# Mutating a nanobody against a cyanobacterial PIN domain protein

The target was a PIN domain-containing protein from Cyanobacteriota.

Target sequence: MDFFSKPYLIYADICCLNRPLDDLQQPRIKLEAEAMIFILEQCQQQKWTLVNSDSIEFEISRNSDSFKKEQLKTILSIATRYLDTNDRIETLASNLIEQGFKLNDAFHLAFSQIYHLDVFLTTDDRLLKKAKKFPNFITIKVENPVIWLMNILQEETDEAN

Starting nanobody, numbered sequentially along the chain: EVQLQASGGGLVQAGGSLRLSCAASGRTSSVKIMAWFRQAPGKEREFVTAIRLSLGLTSYTDSVKGRFTISRDNAKNTVYLEMNSLKPEDTAVYYCATSFDNFALSRKTPSSFDYWGQGTQVTVSS

A model of the two together, with the target as the first chain:
């Protein structure tokens, strides 16, 4: 797995970042945690890029669980880019909120899209389904980390042949 | 094969502190998780804490949360256990262990760990 053709720019929401910390009794959560651990290790090795943002930090600051906040800070120390909000992000996020996206999701999507990232990772099935319904507003790739990783690995295999 | 050397145990008054260390040698590049277990007389070996070396993520049994802190020094292949506010019920032999399996952190059972240190005695007097 050492020969990836692209240094991906990756935005992950809090649900994804939490997966390595979650209870692994459910098979789906176990697979998502495995995928996120692999992705974070590629970012730690600087083969891929994890980003942090104003909206990620805001969401973490409101978490009352101090042990979880400390673990999330450890994960986010891997990030080598920090995304600041701007007027374009606030405008797109406002439009997404008008379409019924939750405030945090709308900002995460806007950061990912305005900064032209490669993928926005989430484990929230409602968000995954909803993003597909708004192709005129949402042009960023929004995927589950397991699905995204499987697609990337398949693309690398096809290119190596 | 991994060899583990645990040290730092001793006798301490209740409310006191100790620092344990566990140094790994041998095939250390494949180690994913390092953990501390403890065994009190007449009891089964129980999980205390663990750390995933690559990401620095930790887990703690409930009875030690806020009092114990695991940390790592990957350059030295060593983990540390800072034990504060010690209680008589913390008295046990403390064992360090390693696993090549990322999921050993969530399973927290002795069978999930492949290599074990010799243990170091911690005694907390009242």
């Amino acid at each position: 797995m050492d020969f990836f053709s692209k240094p991906y720019l990756i935005y992950a929401d809090i649900c994804c970042l939490n997966r390595p910390l979650d209870d692994l009794q459910q098979p789906r959560i176990k697979l998502e945690a495995e995928a996120m651990i692999f992705i974070l290790e590629q970012c730690q090795q600087q083969k891929w890029t994890l980003v942090n943002s104003d909206s990620i930090e805001f969401e973490i600051s409101r978490n009352s669980d101090s042990f979880k906040k400390e673990q999330l800070k450890t994960i986010l120390s891997i990030a080598t880019r920090y995304l600041d909000t701007n007027d374009r992000i606030e405008t797109l996020a406002s439009n997404l909120i008008e379409q019924g996206f939750k405030l945090n999701d709308a900002f995460h999507l806007a950061f990912s899209q305005i900064y032209h990232l490669d993928v926005f990772l989430t484990t929230d099935d409602r968000l995954l389904k909803k993003a597909k319904k708004f192709p005129n507003f949402i042009t960023i790739k929004v995927e589950n980390p397991v699905i995204w990783l499987m697609n990337i690995l398949q693309e690398e295999t096809d290119e190596a042949n | 094969e991994v060899q583990l050397q645990a040290s730092g145990g001793g006798l301490v008054q209740a409310g006191g502190s100790l620092r344990l260390s566990c140094a790994a040698s041998g095939r250390t590049s494949s180690v994913k998780i390092m953990a501390w277990f403890r065994q009190a007389p007449g009891k089964e070996r129980e999980f205390v804490t663990a750390i995933r070396l690559s990401l620095g993520l930790t887990s703690y049994t409930d009875s030690v949360k806020g009092r114990f802190t695991i940390s790592r020094d990957n350059a030295k292949n060593t983990v540390y256990l800072e034990m504060n506010s010690l209680k008589p019920e913390d008295t046990a032999v403390y064992y360090c262990a390693t696993s090549f399996d990322n999921f050993a952190l969530s399973r927290k059972t002795p069978s999930s760990f492949d290599y074990w240190g010799q243990g170091t005695q911690v005694t907390v007097s009242s």

The structures and binding effects below came from computational prediction, so they are plausible estimates rather than measurements.

## 1. S54A

Ser54, in the nanobody's CDR2, hydrogen-bonded to and lay against target Glu41, while its backbone bonded to target Gln44. Alanine reduced predicted binding, and the starting design remained the parent. The mutant could not be placed reliably on the target, possibly because it lacked the hydroxyl that engaged Glu41.

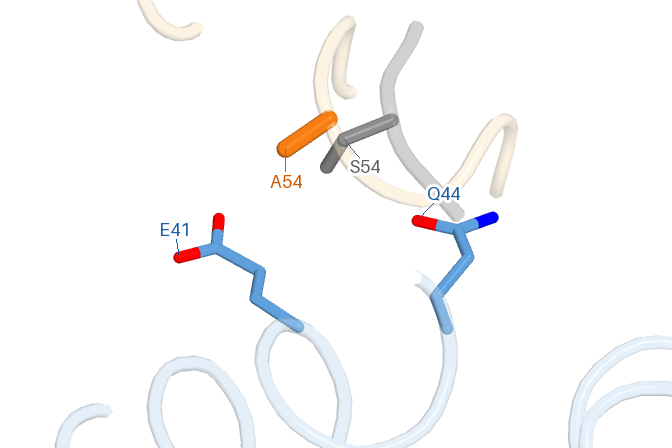
S54A beside target Glu41 and Gln44, with the old side chain gray, the new one orange and target residues blue. Throughout, dashed lines are the polar contacts of just the one model drawn; a bond that most other predictions lack is treated as absent in the text.

## 2. S54G+L57Y+N102R

Besides Ser54, this mutant changed CDR2 Leu57, which sat against target Leu21 and Ile75, and CDR3 Asn102, which grazed target Ile37. Predicted binding was greatly reduced, and the parent was kept. No dependable complex emerged. A looser loop or crowding by the larger side chains could have been responsible, but the mutations were not tested separately.

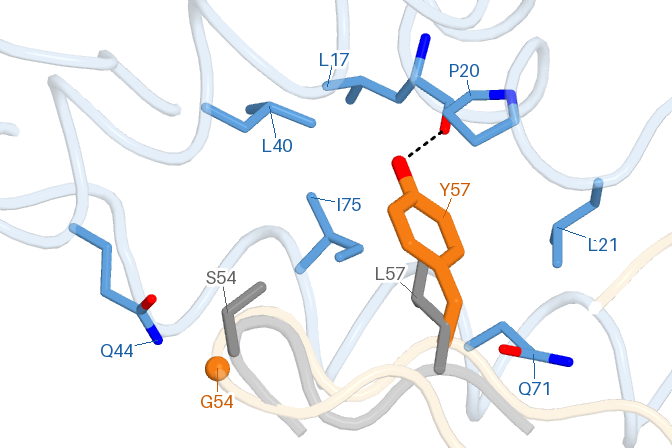
L57Y and S54G, with target residues including Leu21, Gln44 and Ile75.

## 3. R52P

CDR2 Arg52 made only glancing contact with target Pro20 and Ile37. With proline there, predicted binding was sharply reduced, so arginine stayed. The binding orientation became uncertain. Since there was little contact to lose, proline more likely distorted CDR2 through its restricted backbone and missing amide hydrogen.

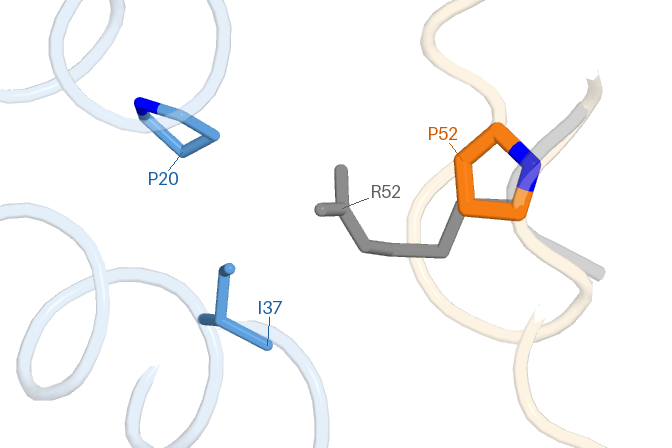
R52P laid onto the parent's pose, near target Pro20 and Ile37.

## 4. F103L

Phe103 in CDR3 rested against target Leu24, Lys30 and Glu34. Leucine improved predicted binding, and this mutant became the parent. Leu103 kept the same partners, and nanobody Arg52 now settled against target Ile37. A smaller hydrophobic side chain may have let the neighboring loops seat more closely.

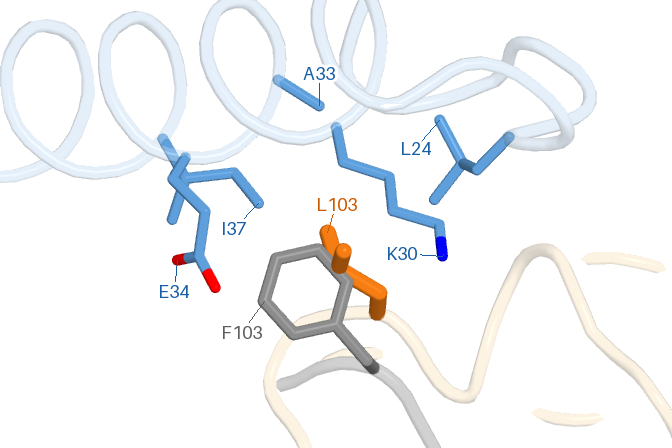
F103L among target Leu24, Lys30, Ala33, Glu34 and Ile37.

## 5. S54N+T58S+N102H

In the parent, Ser54 engaged target Glu41 and Gln44, and CDR2 Thr58 hydrogen-bonded to target Gln71 through both backbone and side chain. Asn102 lay against target Glu34 and Ile37, hydrogen-bonding to the former. The combination strongly reduced predicted binding and was dropped. It gave no trustworthy pose. Altering several hydrogen-bonding side chains at once may have been too disruptive, though none could be singled out.

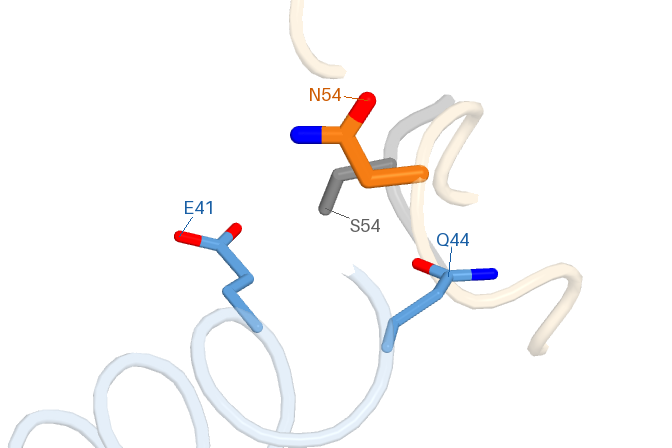
S54N next to target Glu41 and Gln44.

## 6. L55V+G56R+S106G

In CDR2, Leu55 contacted target Leu40 and Glu41, and Gly56 brushed target Thr74. CDR3 Ser106 touched target Leu24 and hydrogen-bonded to the backbone of target Asp22. Predicted binding was reduced by a wide margin, leaving the parent in place. The complex was too uncertain to interpret. Valine's shorter reach, lost glycine flexibility at 56 and the missing serine hydroxyl were all possible causes.

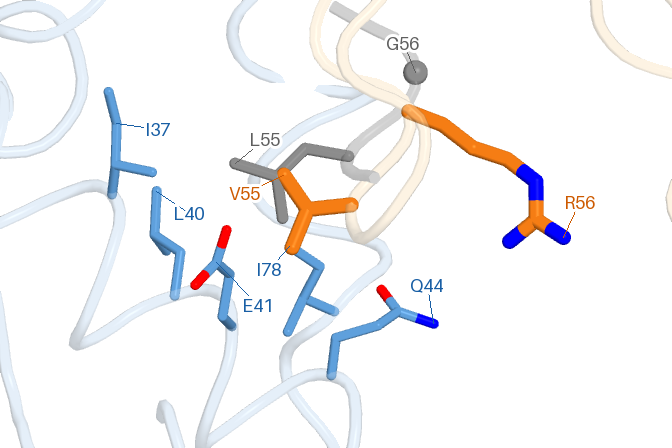
L55V and G56R with target Ile37, Leu40, Glu41, Gln44 and Ile78.

## 7. R52M

The parent's Arg52 leaned on target Ile37. Predicted binding improved with methionine, making F103L+R52M the parent. Met52 kept the Ile37 contact, although nanobody Asn102 lost its hydrogen bond and packing with target Glu34. Methionine probably suited the isoleucine because it offered a flexible nonpolar chain without arginine's charge or proline's backbone constraint.

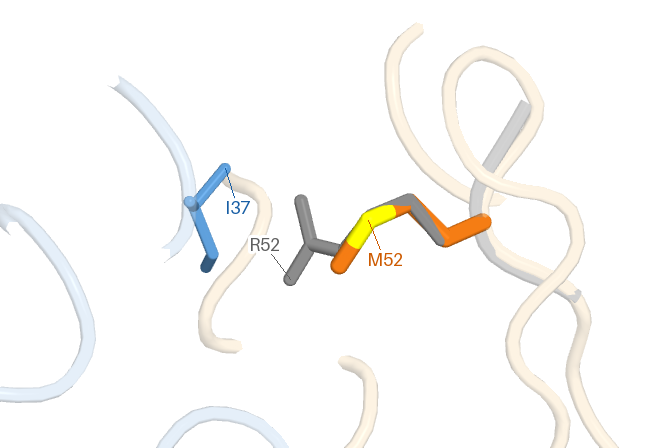
R52M beside target Ile37.

## 8. S54A

On the new parent, Ser54 still hydrogen-bonded to target Glu41 and, through its backbone, to Gln44. Here alanine greatly reduced predicted binding and was not kept. Ala54 only skimmed those residues, and nanobody Leu57 lost contact with target Leu21. This suggested that serine helped position more of CDR2 than its own site.

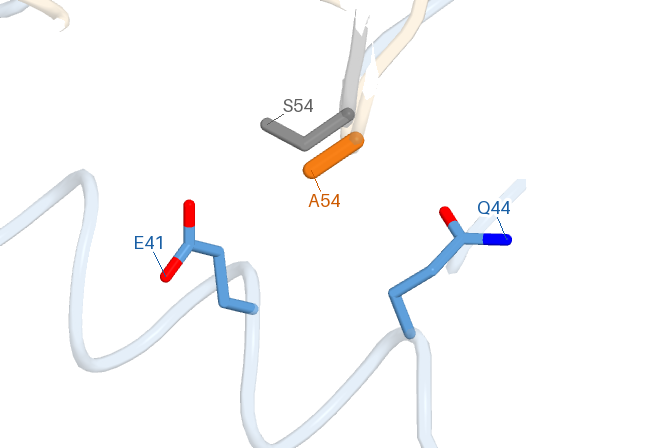
S54A in the F103L+R52M background, with target Glu41 and Gln44.

## 9. S54V

The same serine, facing target Glu41 and Gln44, was changed to valine. Predicted binding was reduced, so Ser54 remained. Val54 preserved the packing against Glu41 and the backbone bond to Gln44, but could not hydrogen-bond to the carboxylate. The retained contacts may explain why it cost less than alanine did on this parent.

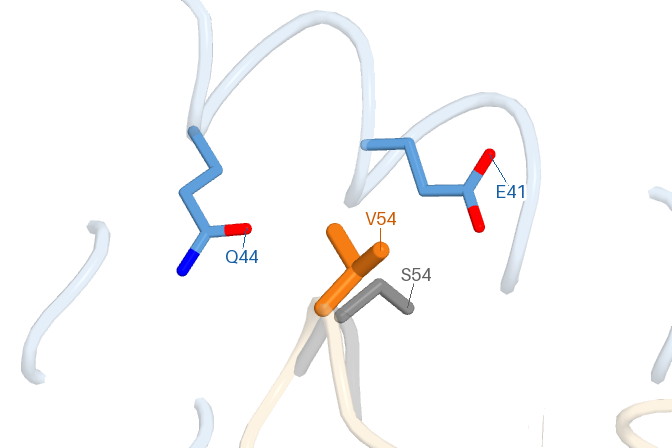
S54V alongside target Glu41 and Gln44.

## 10. K108G

CDR3 Lys108 had no persistent contact with the target. Glycine left predicted binding essentially unchanged, and the parent was retained. Gly108 found no steady partner either, consistent with a position outside the interface.

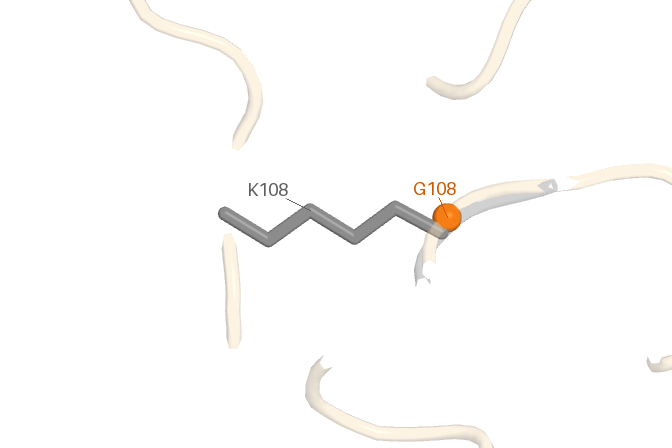
K108G, with no target residue near enough to draw.

## 11. L105N

Leu105 in CDR3 lightly touched target Pro20 and Leu21. The mutation reduced predicted binding and was discarded. Asn105 made no lasting target contact. Such faint contacts explained little, though a polar amide may have been a poorer neighbor for that nonpolar patch.

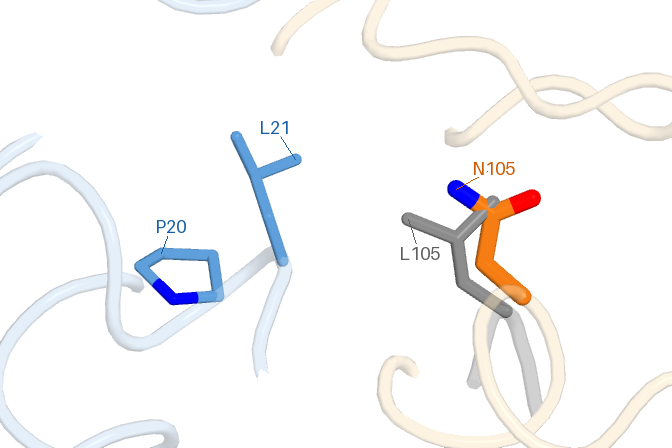
L105N near target Pro20 and Leu21.

## 12. L103W

Leu103 lay against target Leu24 and Glu34 in this parent. With tryptophan, predicted binding was reduced, and leucine stayed. Trp103 touched Leu24 and target Lys30 but no longer Glu34. Together with F103L, this suggested that bulky aromatic rings fitted the site less well than a smaller side chain.

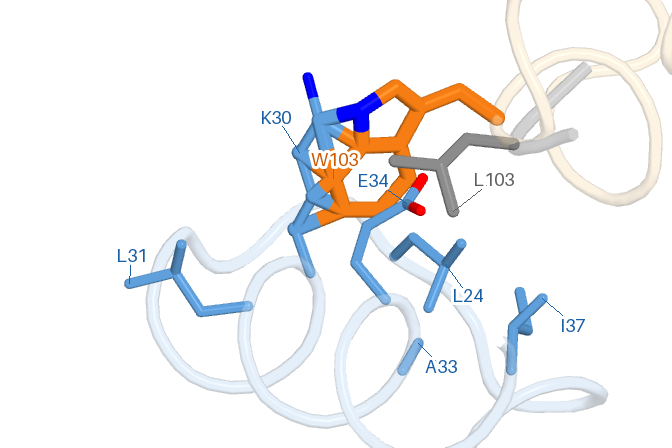
L103W with target residues including Leu24, Lys30 and Glu34.

## 13. S106D

Ser106 now hydrogen-bonded to the backbone of target Pro20 and contacted target Leu24. Predicted binding was about the same with aspartate, which was not carried forward. Asp106 kept the Leu24 contact and bonded to that residue's backbone instead, but brought its negative charge near target Asp23. The new bond may have roughly offset the lost one and the repulsion.

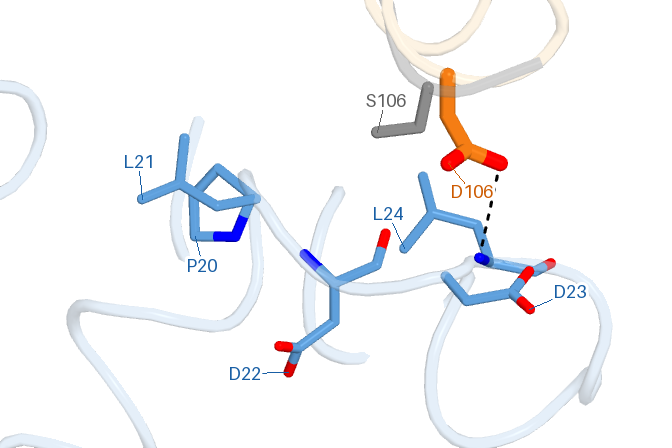
S106D along the target stretch from Pro20 to Leu24.

## 14. L55Q

Leu55 nestled against Ile37, Leu40 and Glu41 on a target helix. Glutamine severely reduced predicted binding, so the parent stood. No well-defined binding mode remained. A likely reason was the cost of stripping water from an amide to place it on a largely hydrophobic patch.

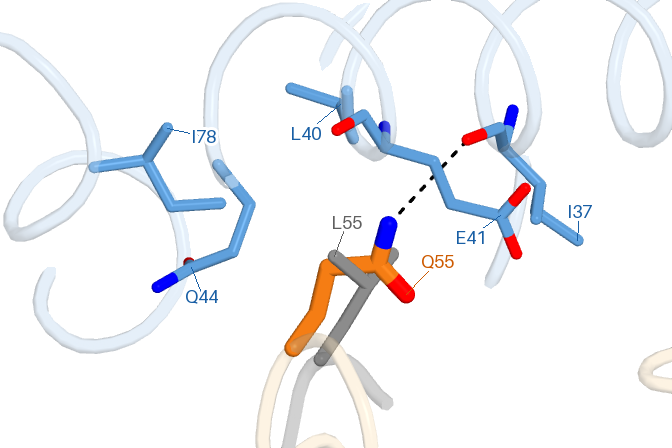
L55Q with target Ile37, Leu40, Glu41, Gln44 and Ile78.

## 15. K32Y+L103Q+S106R

CDR1 Lys32 had no stable target partner. Leu103 contacted target Leu24 and Glu34, while Ser106 touched Leu24 and bonded to the target's Pro20 backbone. Together the mutations improved predicted binding, and all were kept.

The nanobody shifted on the target. Tyr32 now lay against Leu24 and hydrogen-bonded to Glu34, taking over Leu103's former partners. Gln103 bonded to the backbone of target Leu21 and Asp22 and touched Asp23. Arg106 formed a salt bridge with target Asp65 and rested on Phe67, though close to the target's positively charged Lys68.

Elsewhere, nanobody Leu55 traded its contact with target Glu41 for one with Pro20 and gained a backbone bond to Gln44. Nanobody Asn102 bonded to the Pro20 backbone. Met52 left target Ile37, and Ser54 lost its hydrogen bond to Glu41. The new contacts presumably outweighed these losses, but no single mutation could be credited.

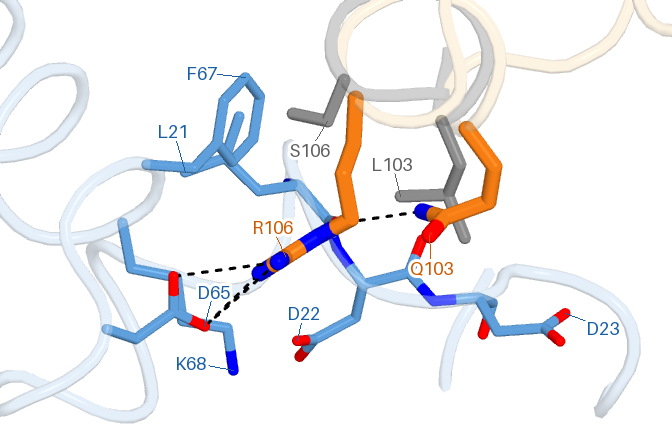
L103Q and S106R, with the parent laid onto the new pose, near target Leu21, Asp22, Asp23, Asp65, Phe67 and Lys68.

## The best design and what the target favored

The best design was K32Y+R52M+F103Q+S106R, with a confidently modelled interface and greatly improved predicted binding over the start.

Final sequence: EVQLQASGGGLVQAGGSLRLSCAASGRTSSVYIMAWFRQAPGKEREFVTAIMLSLGLTSYTDSVKGRFTISRDNAKNTVYLEMNSLKPEDTAVYYCATSFDNQALRRKTPSSFDYWGQGTQVTVSS

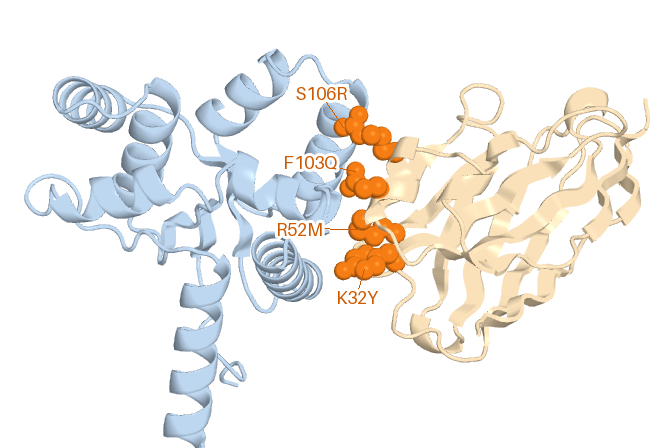
The final complex, with the target pale blue, the nanobody pale orange and side chains that differ from the start as orange spheres.

In CDR2, the predictions favored hydrophobic side chains against the target's helices: Leu55 on target Pro20, Ile37 and Leu40, and Leu57 on target Thr74 and Ile75. The Thr58 backbone added a hydrogen bond to target Gln71. Methionine at 52 and serine at 54 were the preferred residues, although both were tested only before the pose shifted.

Across CDR1 and CDR3, the predictions favored a combination of hydrogen bonding and packing. Tyr32 offered a ring and a hydroxyl to target Leu24 and Glu34, and the polar Asn102 and Gln103 engaged the target backbone from Pro20 to Asp22. Hydrophobic Leu105 met target Phe67, and the long, positive Arg106 paired with target Asp65.

The changes to avoid, as predicted in the earlier pose, were proline at 52, alanine or valine at 54, polar amides in place of Leu55 or Leu105, and large aromatics at 103.